# A minibinder against the nitrite reductase subunit NirD

A leucine on an exposed strand marks this site on NirD, the small subunit of a bacterial nitrite reductase. A 63-residue minibinder meets it with a strand and a helix. Every structure and binding effect here is a model's prediction, and experiments might show otherwise.

Target sequence: MMSTWTKVANVDDVLENGGSCIKVGNEHIAIFNFDNKTVWYAIANTCPHKKQSVLSRGLIGEDGGEPKVACPLHKNAFSLKTGKHLGGNEEWTVKTYPIKVENNEIYLNV

Starting binder: PKKSKWNYNGGMPIEVEEKSKNHFDVVIRFKGKVYFHTIIAKSEQELLDKLFDEVERVIKLNQ

Modelled complex:
Amino acid sequence: MMSTWTKVANVDDVLENGGSCIKVGNEHIAIFNFDNKTVWYAIANTCPHKKQSVLSRGLIGEDGGEPKVACPLHKNAFSLKTGKHLGGNEEWTVKTYPIKVENNEIYLNV
Amino acid sequence: PKKSKWNYNGGMPIEVEEKSKNHFDVVIRFKGKVYFHTIIAKSEQELLDKLFDEVERVIKLNQ
């Protein structure tokens, strides 16, 4: 599938081992990094439970090799790899986005 | 016993370990200090609720 890569930030603009919200067009996208900015994930920032743009402010974590974020509102957790709700509610899947870093610049494929 | 690792805002590593059924030891590192807490929770959502509460408490202690 052919898509465009959009520069959204410099690596130095985001917190190490944390989350940041980026707006691309009308999309609010949460980007997260692990292992001191060596592993990156991007998902929609809107938590599907209450449709609020908050996921970048969640707790990020890993257990058994599954990276995840827990929403700060009602504490629903989602896989950063798949966007799936980890409590098993398939209706609450969060969109994921391809992300890459080149030359200290962060790119999303939206 | 199950272990999980979390981080709040990049600067607060958190380790959670279930030591017995519904009893979780929590270790939070923040601003060079280490905080220990025990959470009793019957579900992951209850655990996360209480974990967020403990995160807030640790932040306030460092204001």

The binder's first strand pairs with the target backbone, Lys5 with NirD Glu62 and Asn7 with NirD Ile60. Trp6 and Tyr8 from that strand, with Leu51 and Phe52 from the helix, gather around the target's Leu59. Binder Lys2 and Glu44 form salt bridges with NirD Asp63 and Lys68 respectively, and binder Gln45 hydrogen-bonds to the backbone of NirD His74.

Round 1. Gly10→Pro changes a binder loop residue that grazes NirD Glu16, Asn17 and Gly18. It is predicted to destabilize the complex, and the starting design stays. The variant cannot be placed reliably on the target; proline may forbid a backbone shape that glycine allows.

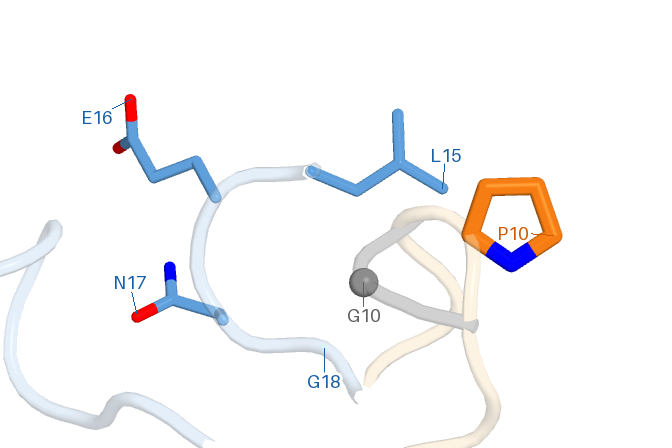
Gly10→Pro laid onto the earlier pose, with the old residue gray, the new one orange, and NirD Leu15, Glu16, Asn17 and Gly18 blue. Each close-up shows one of several predicted models, with close polar atoms joined by dashes; the description keeps to bonds found in a majority of the models.

Round 2. Asn7→Arg falls in the first strand, where the asparagine pairs through its backbone with NirD Ile60. The modelled interface improves, and the change is carried forward. Arginine keeps the pairing and also rests against NirD Asn17, while binder Phe52 picks up NirD Cys71. The longer side chain probably helps by reaching the neighbouring target loop.

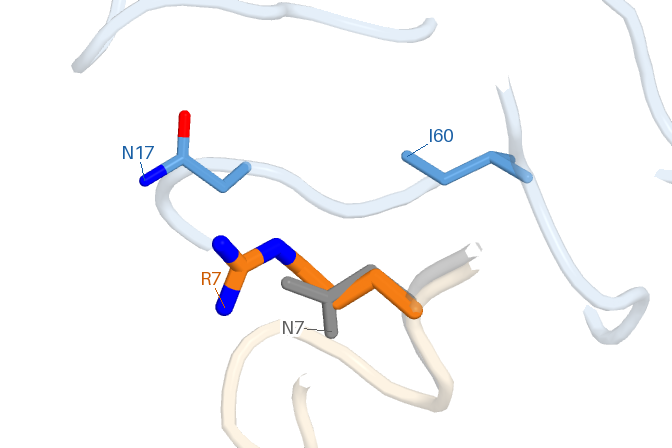
Asn7→Arg with NirD Asn17 and Ile60.

Round 3. Phe52→Tyr adds a hydroxyl to a ring on the helix that lies against NirD Gly58, Leu59, Ala70, Cys71, Pro72 and Lys75. This is predicted to stabilize the complex and joins Arg7 in the best design so far. Tyrosine still contacts the target's Leu59, Pro72 and Lys75, and now hydrogen-bonds to the backbone of Leu59 and Ala70. The pocket seems to suit a ring with a polar tip that can satisfy main-chain groups.

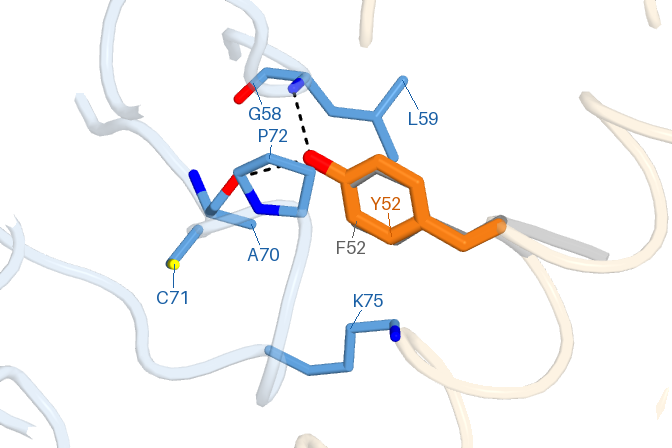
Phe52→Tyr among NirD Gly58, Leu59, Ala70, Cys71, Pro72 and Lys75.

Round 4. Lys2→His alters the binder's N-terminal loop, where the lysine by now has no steady partner on the target. The modelled interface is essentially unchanged, so lysine stays. Histidine only brushes NirD Asp63, suggesting that this position contributes little.

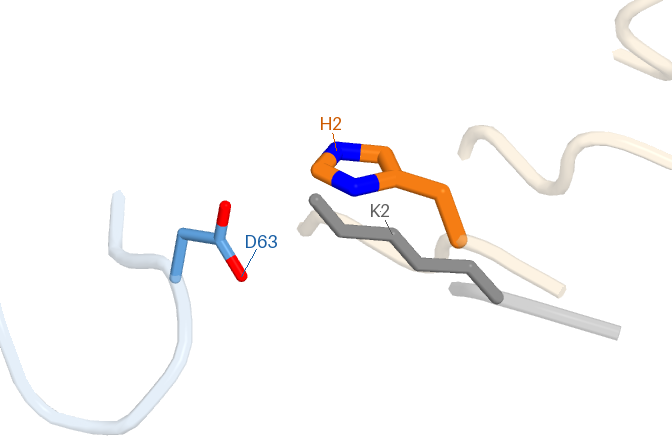
Lys2→His near NirD Asp63.

Round 5. Trp6→Phe replaces the strand residue that spans NirD Leu59, Ile60, Gly61, Lys68 and Ala70. The modelled interface deteriorates sharply, and tryptophan is retained. Phenylalanine reaches neither Leu59 nor Ala70 of the target, though the other contacts survive. NirD Gly61 has no side chain, and the broad indole probably covers the flat surface there as a smaller ring cannot.

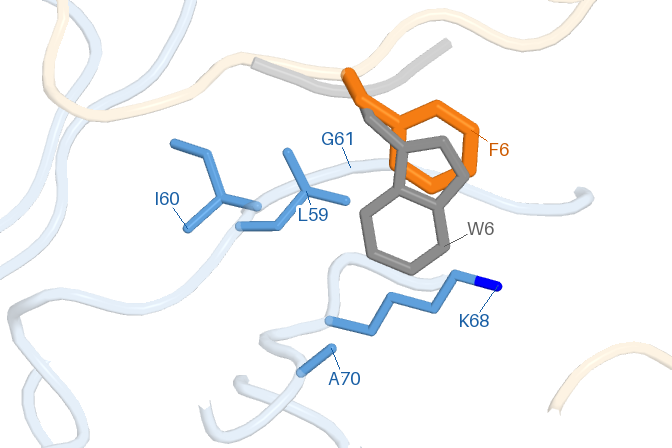
Trp6→Phe against NirD Leu59, Ile60, Gly61, Lys68 and Ala70.

Round 6. Asn9→Gly/Leu48→Ile combines a loop position that skims NirD Leu15 with a helix position resting on NirD Ala70. Together they are predicted to stabilize the complex, and both are kept. Gly9 lightly meets NirD Leu15 and Asn17, and Ile48 only grazes NirD Ala70, Lys75 and Ala77. Binder Ser4 gains contact with NirD Asp63, and Gln45 moves its hydrogen bond to the backbone of NirD Lys75. Against that, binder Trp6 loses NirD Ala70 and Glu44 nears the like-charged Asp63. The binder may be settling differently, but neither change can be credited alone.

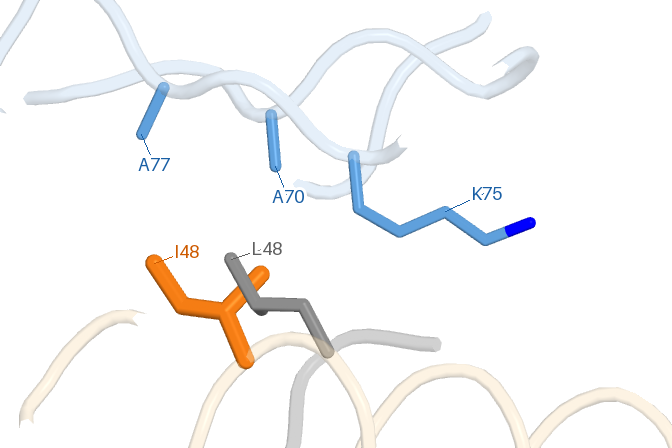
Leu48→Ile beside NirD Ala70, Lys75 and Ala77.

Round 7. Ser4→Tyr/Asp49→Arg enlarges a strand residue touching NirD Asp63 and reverses the charge of a helix residue at the fringe of NirD Lys75. The modelled interface deteriorates, and neither is adopted. Both new residues keep much the same contacts, while binder Gln45 returns to the backbone of NirD His74. Arginine near a lysine could be unfavorable, but its effect cannot be separated from the tyrosine's.

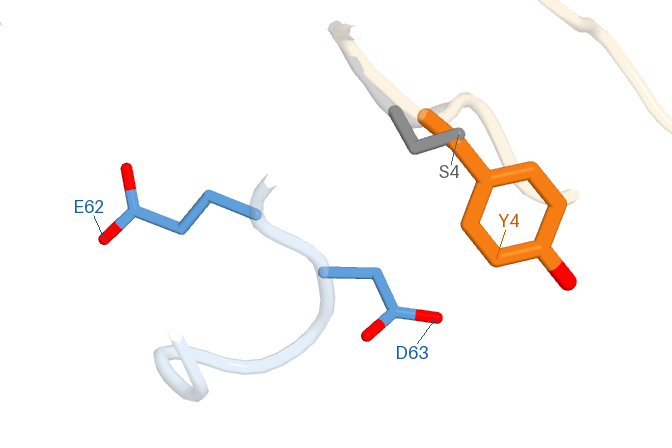
Ser4→Tyr with NirD Glu62 and Asp63.

Round 8. Gln45→Asp changes the helix residue that hydrogen-bonds to the backbone of NirD Lys75. It is predicted to destabilize the complex greatly. Aspartate makes only glancing contact with that lysine, and binder Leu51 comes away from NirD Leu59, although Ile48 and Asp49 gain packing. Shorter and lacking an amide donor, aspartate presumably cannot replace the bond that helps position the helix.

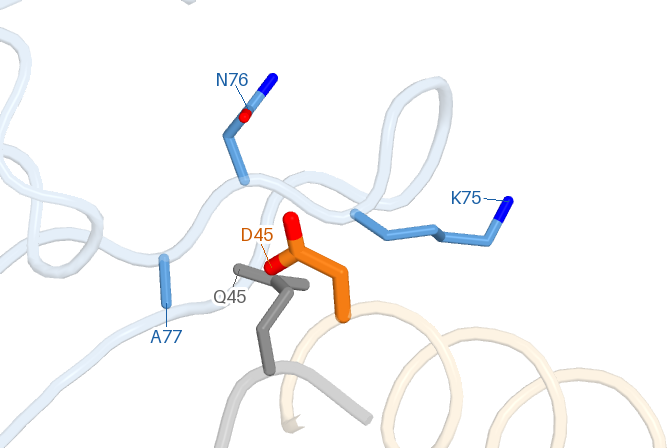
Gln45→Asp near NirD Lys75, Asn76 and Ala77.

Round 9. Asp49→Ser removes a charge from the helix, at a spot just within reach of NirD Lys75. Predicted stability is about the same, and aspartate remains. Serine is equally peripheral, and binder Gln45 trades the backbone of NirD Lys75 for that of His74. The negative charge here appears dispensable.

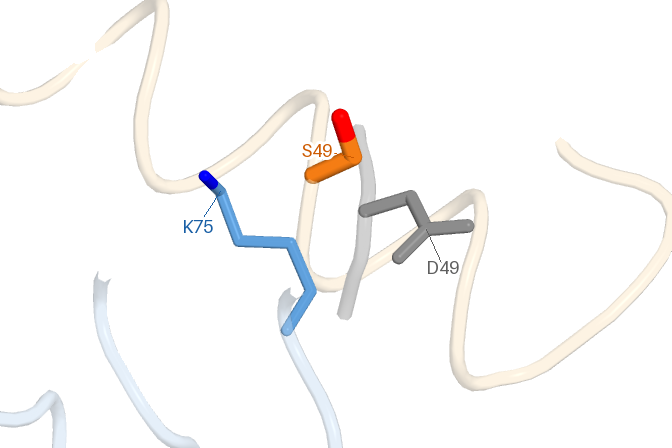
Asp49→Ser beside NirD Lys75.

Round 10. Trp6→Leu/Tyr52→Arg replaces the indole lying over NirD Leu59 to Gly61 and Lys68, along with the phenol bonded to the target backbone at Leu59 and Ala70. The modelled interface deteriorates severely, and the pair is dropped. No dependable binding arrangement emerges. Losing both rings likely strips much of the cover from NirD Leu59, though each change's share is unknown.

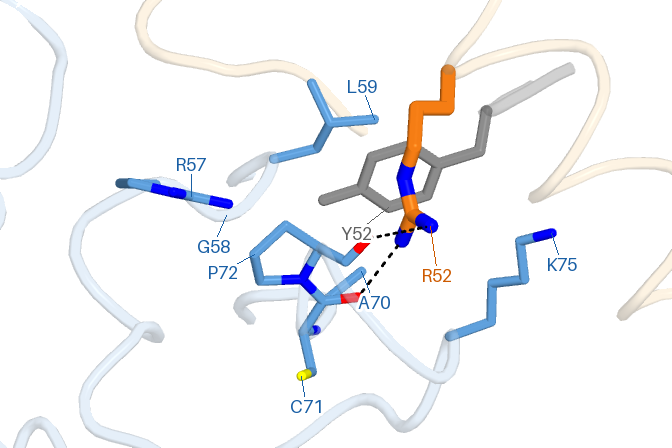
Tyr52→Arg with NirD Arg57 to Leu59, Ala70 to Pro72, and Lys75.

Round 11. Ile48→Leu/Tyr52→Phe restores two starting helix residues; the isoleucine sits loosely by NirD Ala70, Lys75 and Ala77, and the tyrosine bonds to the target backbone. The pair is predicted to destabilize the complex markedly, so Ile48 and Tyr52 stay. Leucine leans on NirD Lys75 and phenylalanine still occupies the pocket, but the hydroxyl's bonds are gone, as is the salt bridge from binder Glu44 to NirD Lys68. New contacts from Arg7 to NirD Asn33 and Phe34 evidently do not compensate. Round 3 suggests the missing hydroxyl is part of the cause.

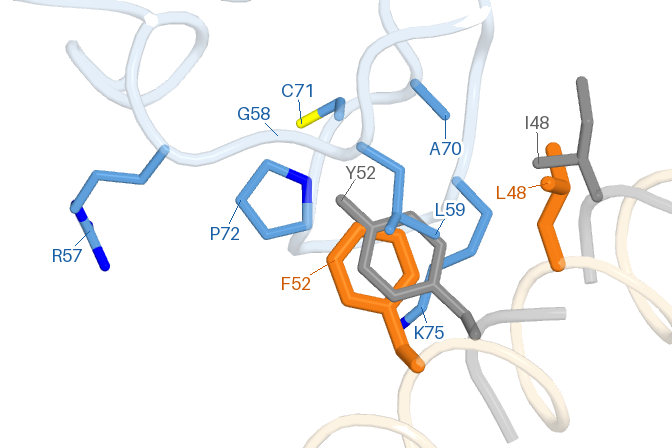
Ile48→Leu/Tyr52→Phe with NirD Arg57 to Leu59, Ala70 to Pro72, and Lys75.

Round 12. Asp49→Asn/Leu51→Glu alters the helix where the aspartate skims NirD Lys75 and the leucine presses against NirD Leu59. A large deterioration of the modelled interface follows, and the binder's placement becomes uncertain. Since serine is tolerated at position 49, the likelier cause is glutamate, whose charge would be costly to bury against a leucine, though it is not tested alone.

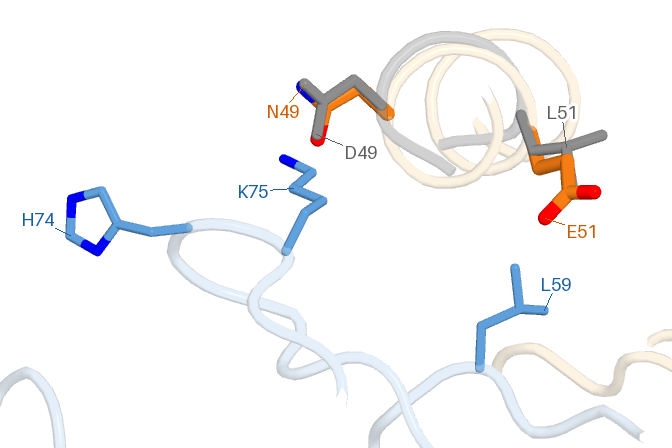
Asp49→Asn/Leu51→Glu near NirD Leu59, His74 and Lys75.

Round 13. Tyr52→Val puts a small branched residue in place of the ring held among NirD Leu59, Ala70, Pro72 and Lys75. The change is predicted to destabilize the complex strongly, leaving no trustworthy docked structure. Valine is probably too short to fill the pocket, and its side chain cannot hydrogen-bond.

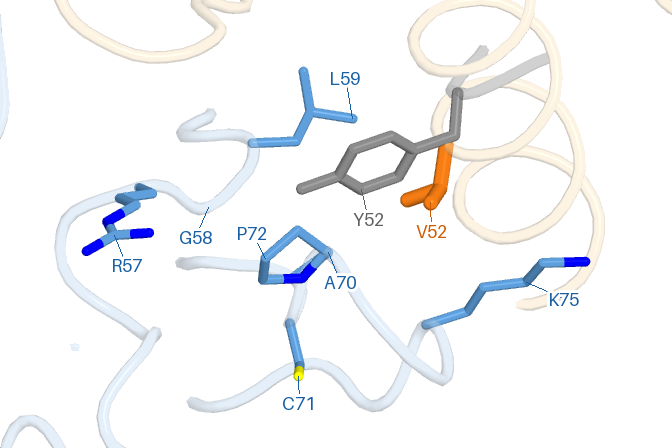
Tyr52→Val among NirD Arg57 to Leu59, Ala70 to Pro72, and Lys75.

Round 14. Tyr52→Lys offers a long, flexible chain where the hydroxyl meets the backbone of NirD Leu59 and Ala70. The modelled interface deteriorates drastically, and tyrosine stays. With no reliable placement, the reason is an inference: lysine can donate hydrogen bonds, but it lacks a flat face and would bring positive charge near NirD Lys75.

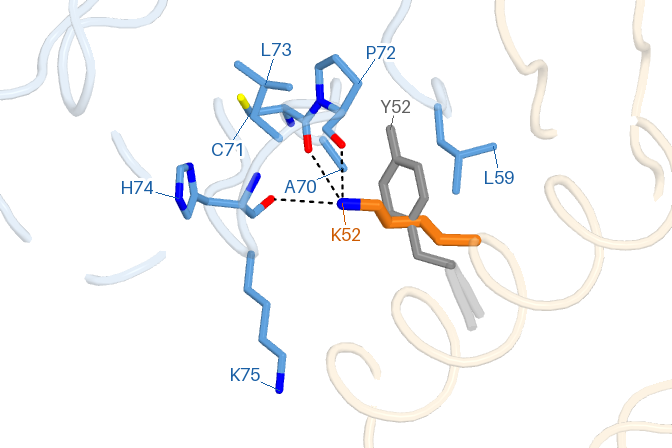
Tyr52→Lys with NirD Leu59 and Ala70 to Lys75.

Round 15. Ile14→Val trims a carbon from a residue in the binder's second strand that makes only faint contact with NirD Leu59. It is predicted to destabilize the complex heavily, and the binder has no well-defined position on the target. So slight a contact does not explain this. The isoleucine may support the binder's own core behind the interface.

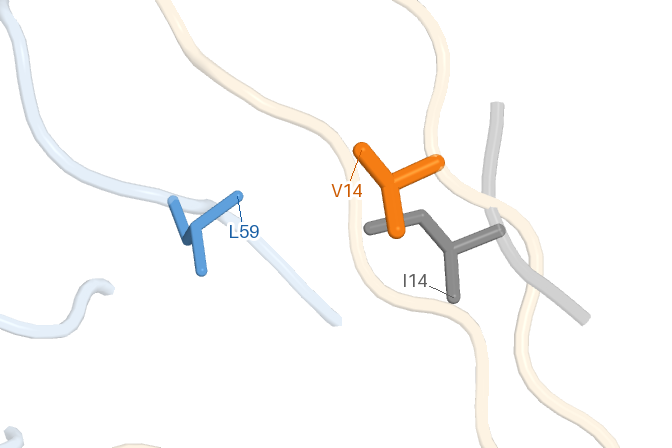
Ile14→Val near NirD Leu59.

Round 16. Arg7→Asp reverses the charge of the strand residue that lies against NirD Asn17 and pairs with NirD Ile60. The modelled interface deteriorates steeply, so arginine is retained. The backbone pairing survives, but the Asn17 contact disappears and binder Gln45 shifts to NirD His74. As with the original asparagine, short reach is a plausible handicap, and the negative charge may add to it.

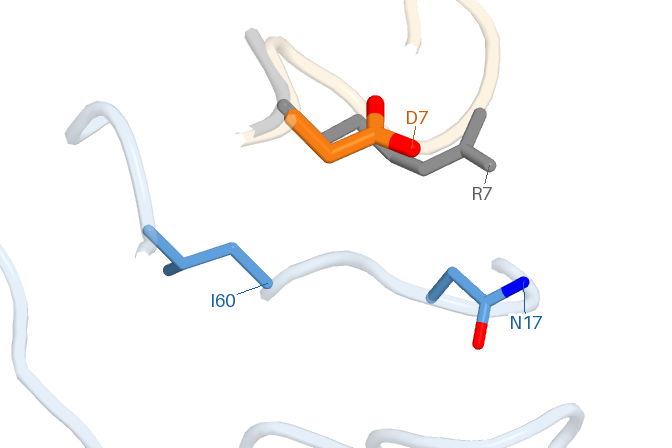
Arg7→Asp with NirD Asn17 and Ile60.

Round 17. Gln45→Ser shortens the helix side chain bonded to the backbone of NirD Lys75, keeping it neutral and polar. This is predicted to destabilize the complex, and glutamine stays. As with aspartate, the hydrogen bond vanishes and binder Leu51 parts from NirD Leu59. Length therefore seems to matter, and aspartate's larger penalty may reflect its charge.

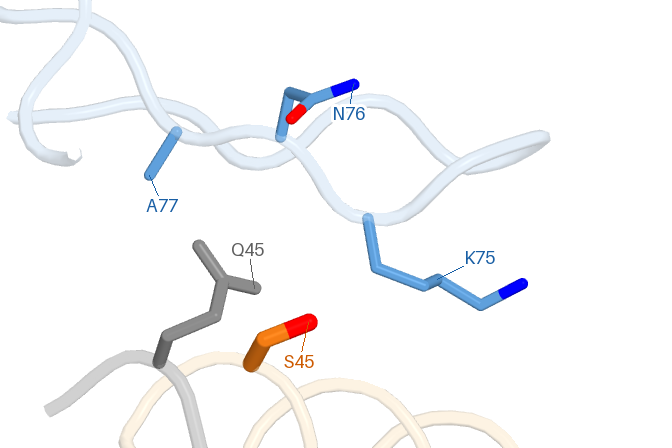
Gln45→Ser beside NirD Lys75, Asn76 and Ala77.

Round 18. Asp49→Leu makes the helix position bordering NirD Lys75 hydrophobic. The modelled interface deteriorates, and the change is left behind. Leucine hardly engages the lysine, and binder Gln45 loses its backbone bond without the substitute at NirD His74 seen in round 9. That difference, or the cost of an exposed greasy side chain, may explain why serine is tolerated and leucine is not.

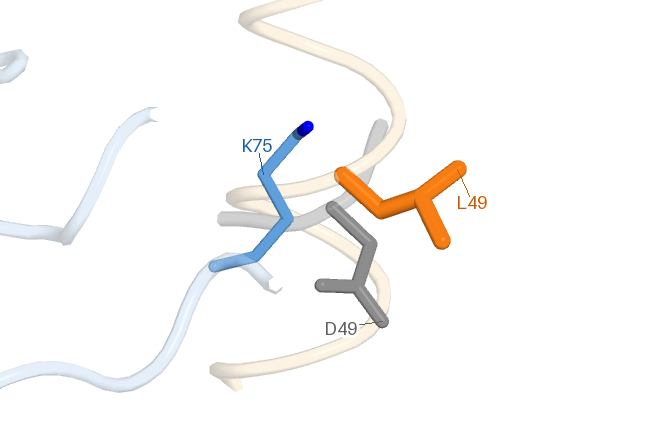
Asp49→Leu beside NirD Lys75.

Round 19. Glu44→Asp/Leu51→Asp changes two helix residues: the glutamate salt-bridges NirD Lys68 close to Asp63, and the leucine contacts NirD Leu59. The pair is predicted to destabilize the complex severely, with no credible bound arrangement. The shorter acid might miss the lysine, and a carboxylate at position 51 recalls round 12, but either or both could be responsible.

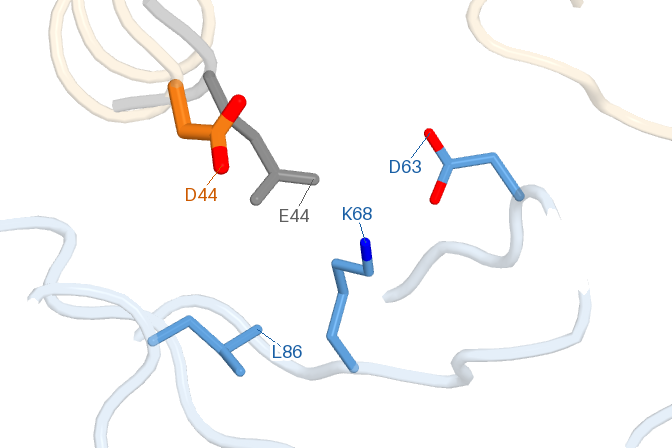
Glu44→Asp laid onto the earlier pose, with NirD Asp63, Lys68 and Leu86.

The best design overall comes from round 6 and carries Asn7→Arg/Asn9→Gly/Leu48→Ile/Phe52→Tyr. Its interface is confidently modelled, and its complex is predicted to be far more stable than the starting one.

Final binder: PKKSKWRYGGGMPIEVEEKSKNHFDVVIRFKGKVYFHTIIAKSEQELIDKLYDEVERVIKLNQ

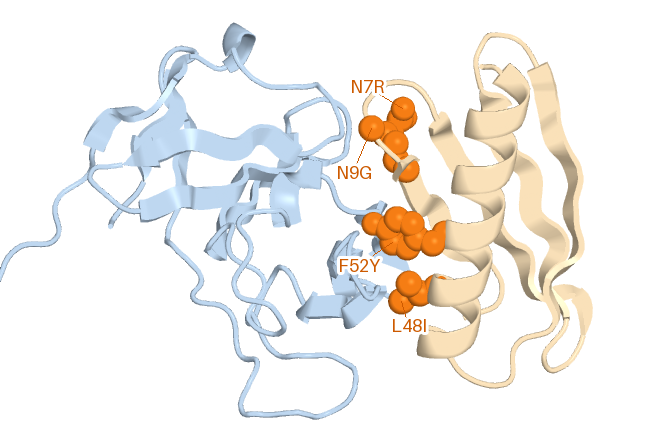
The final complex, with NirD pale blue, the binder pale orange, and side chains that differ from the start as orange spheres.

The predictions favor a binder that pairs a strand with NirD Ile60 and Glu62 and surrounds the target's Leu59 with aromatic and aliphatic side chains. On the binder's strand, that means a broad tryptophan at position 6 and a long residue such as arginine at 7 to reach NirD Asn17, with Tyr8 lying alongside, untested. On the helix, they favor tyrosine at 52, which combines ring packing with hydrogen bonds to the target backbone, and glutamine at 45, long enough to reach the backbone around NirD Lys75. A hydrophobic Leu51, the Glu44 salt bridge and the combination of Gly9 with Ile48 also belong to the favored design, although the evidence for them comes from paired changes.

Binder position 2 accepts histidine and position 49 accepts serine with little predicted effect. The models disfavor a smaller ring at 6, non-aromatic residues at 52, short side chains at 45, an acid at 7 and probably at 51, and leucine at 49. Gly10 and Ile14 are best kept too, since proline and valine there are predicted to weaken binding even though the original residues scarcely meet the target.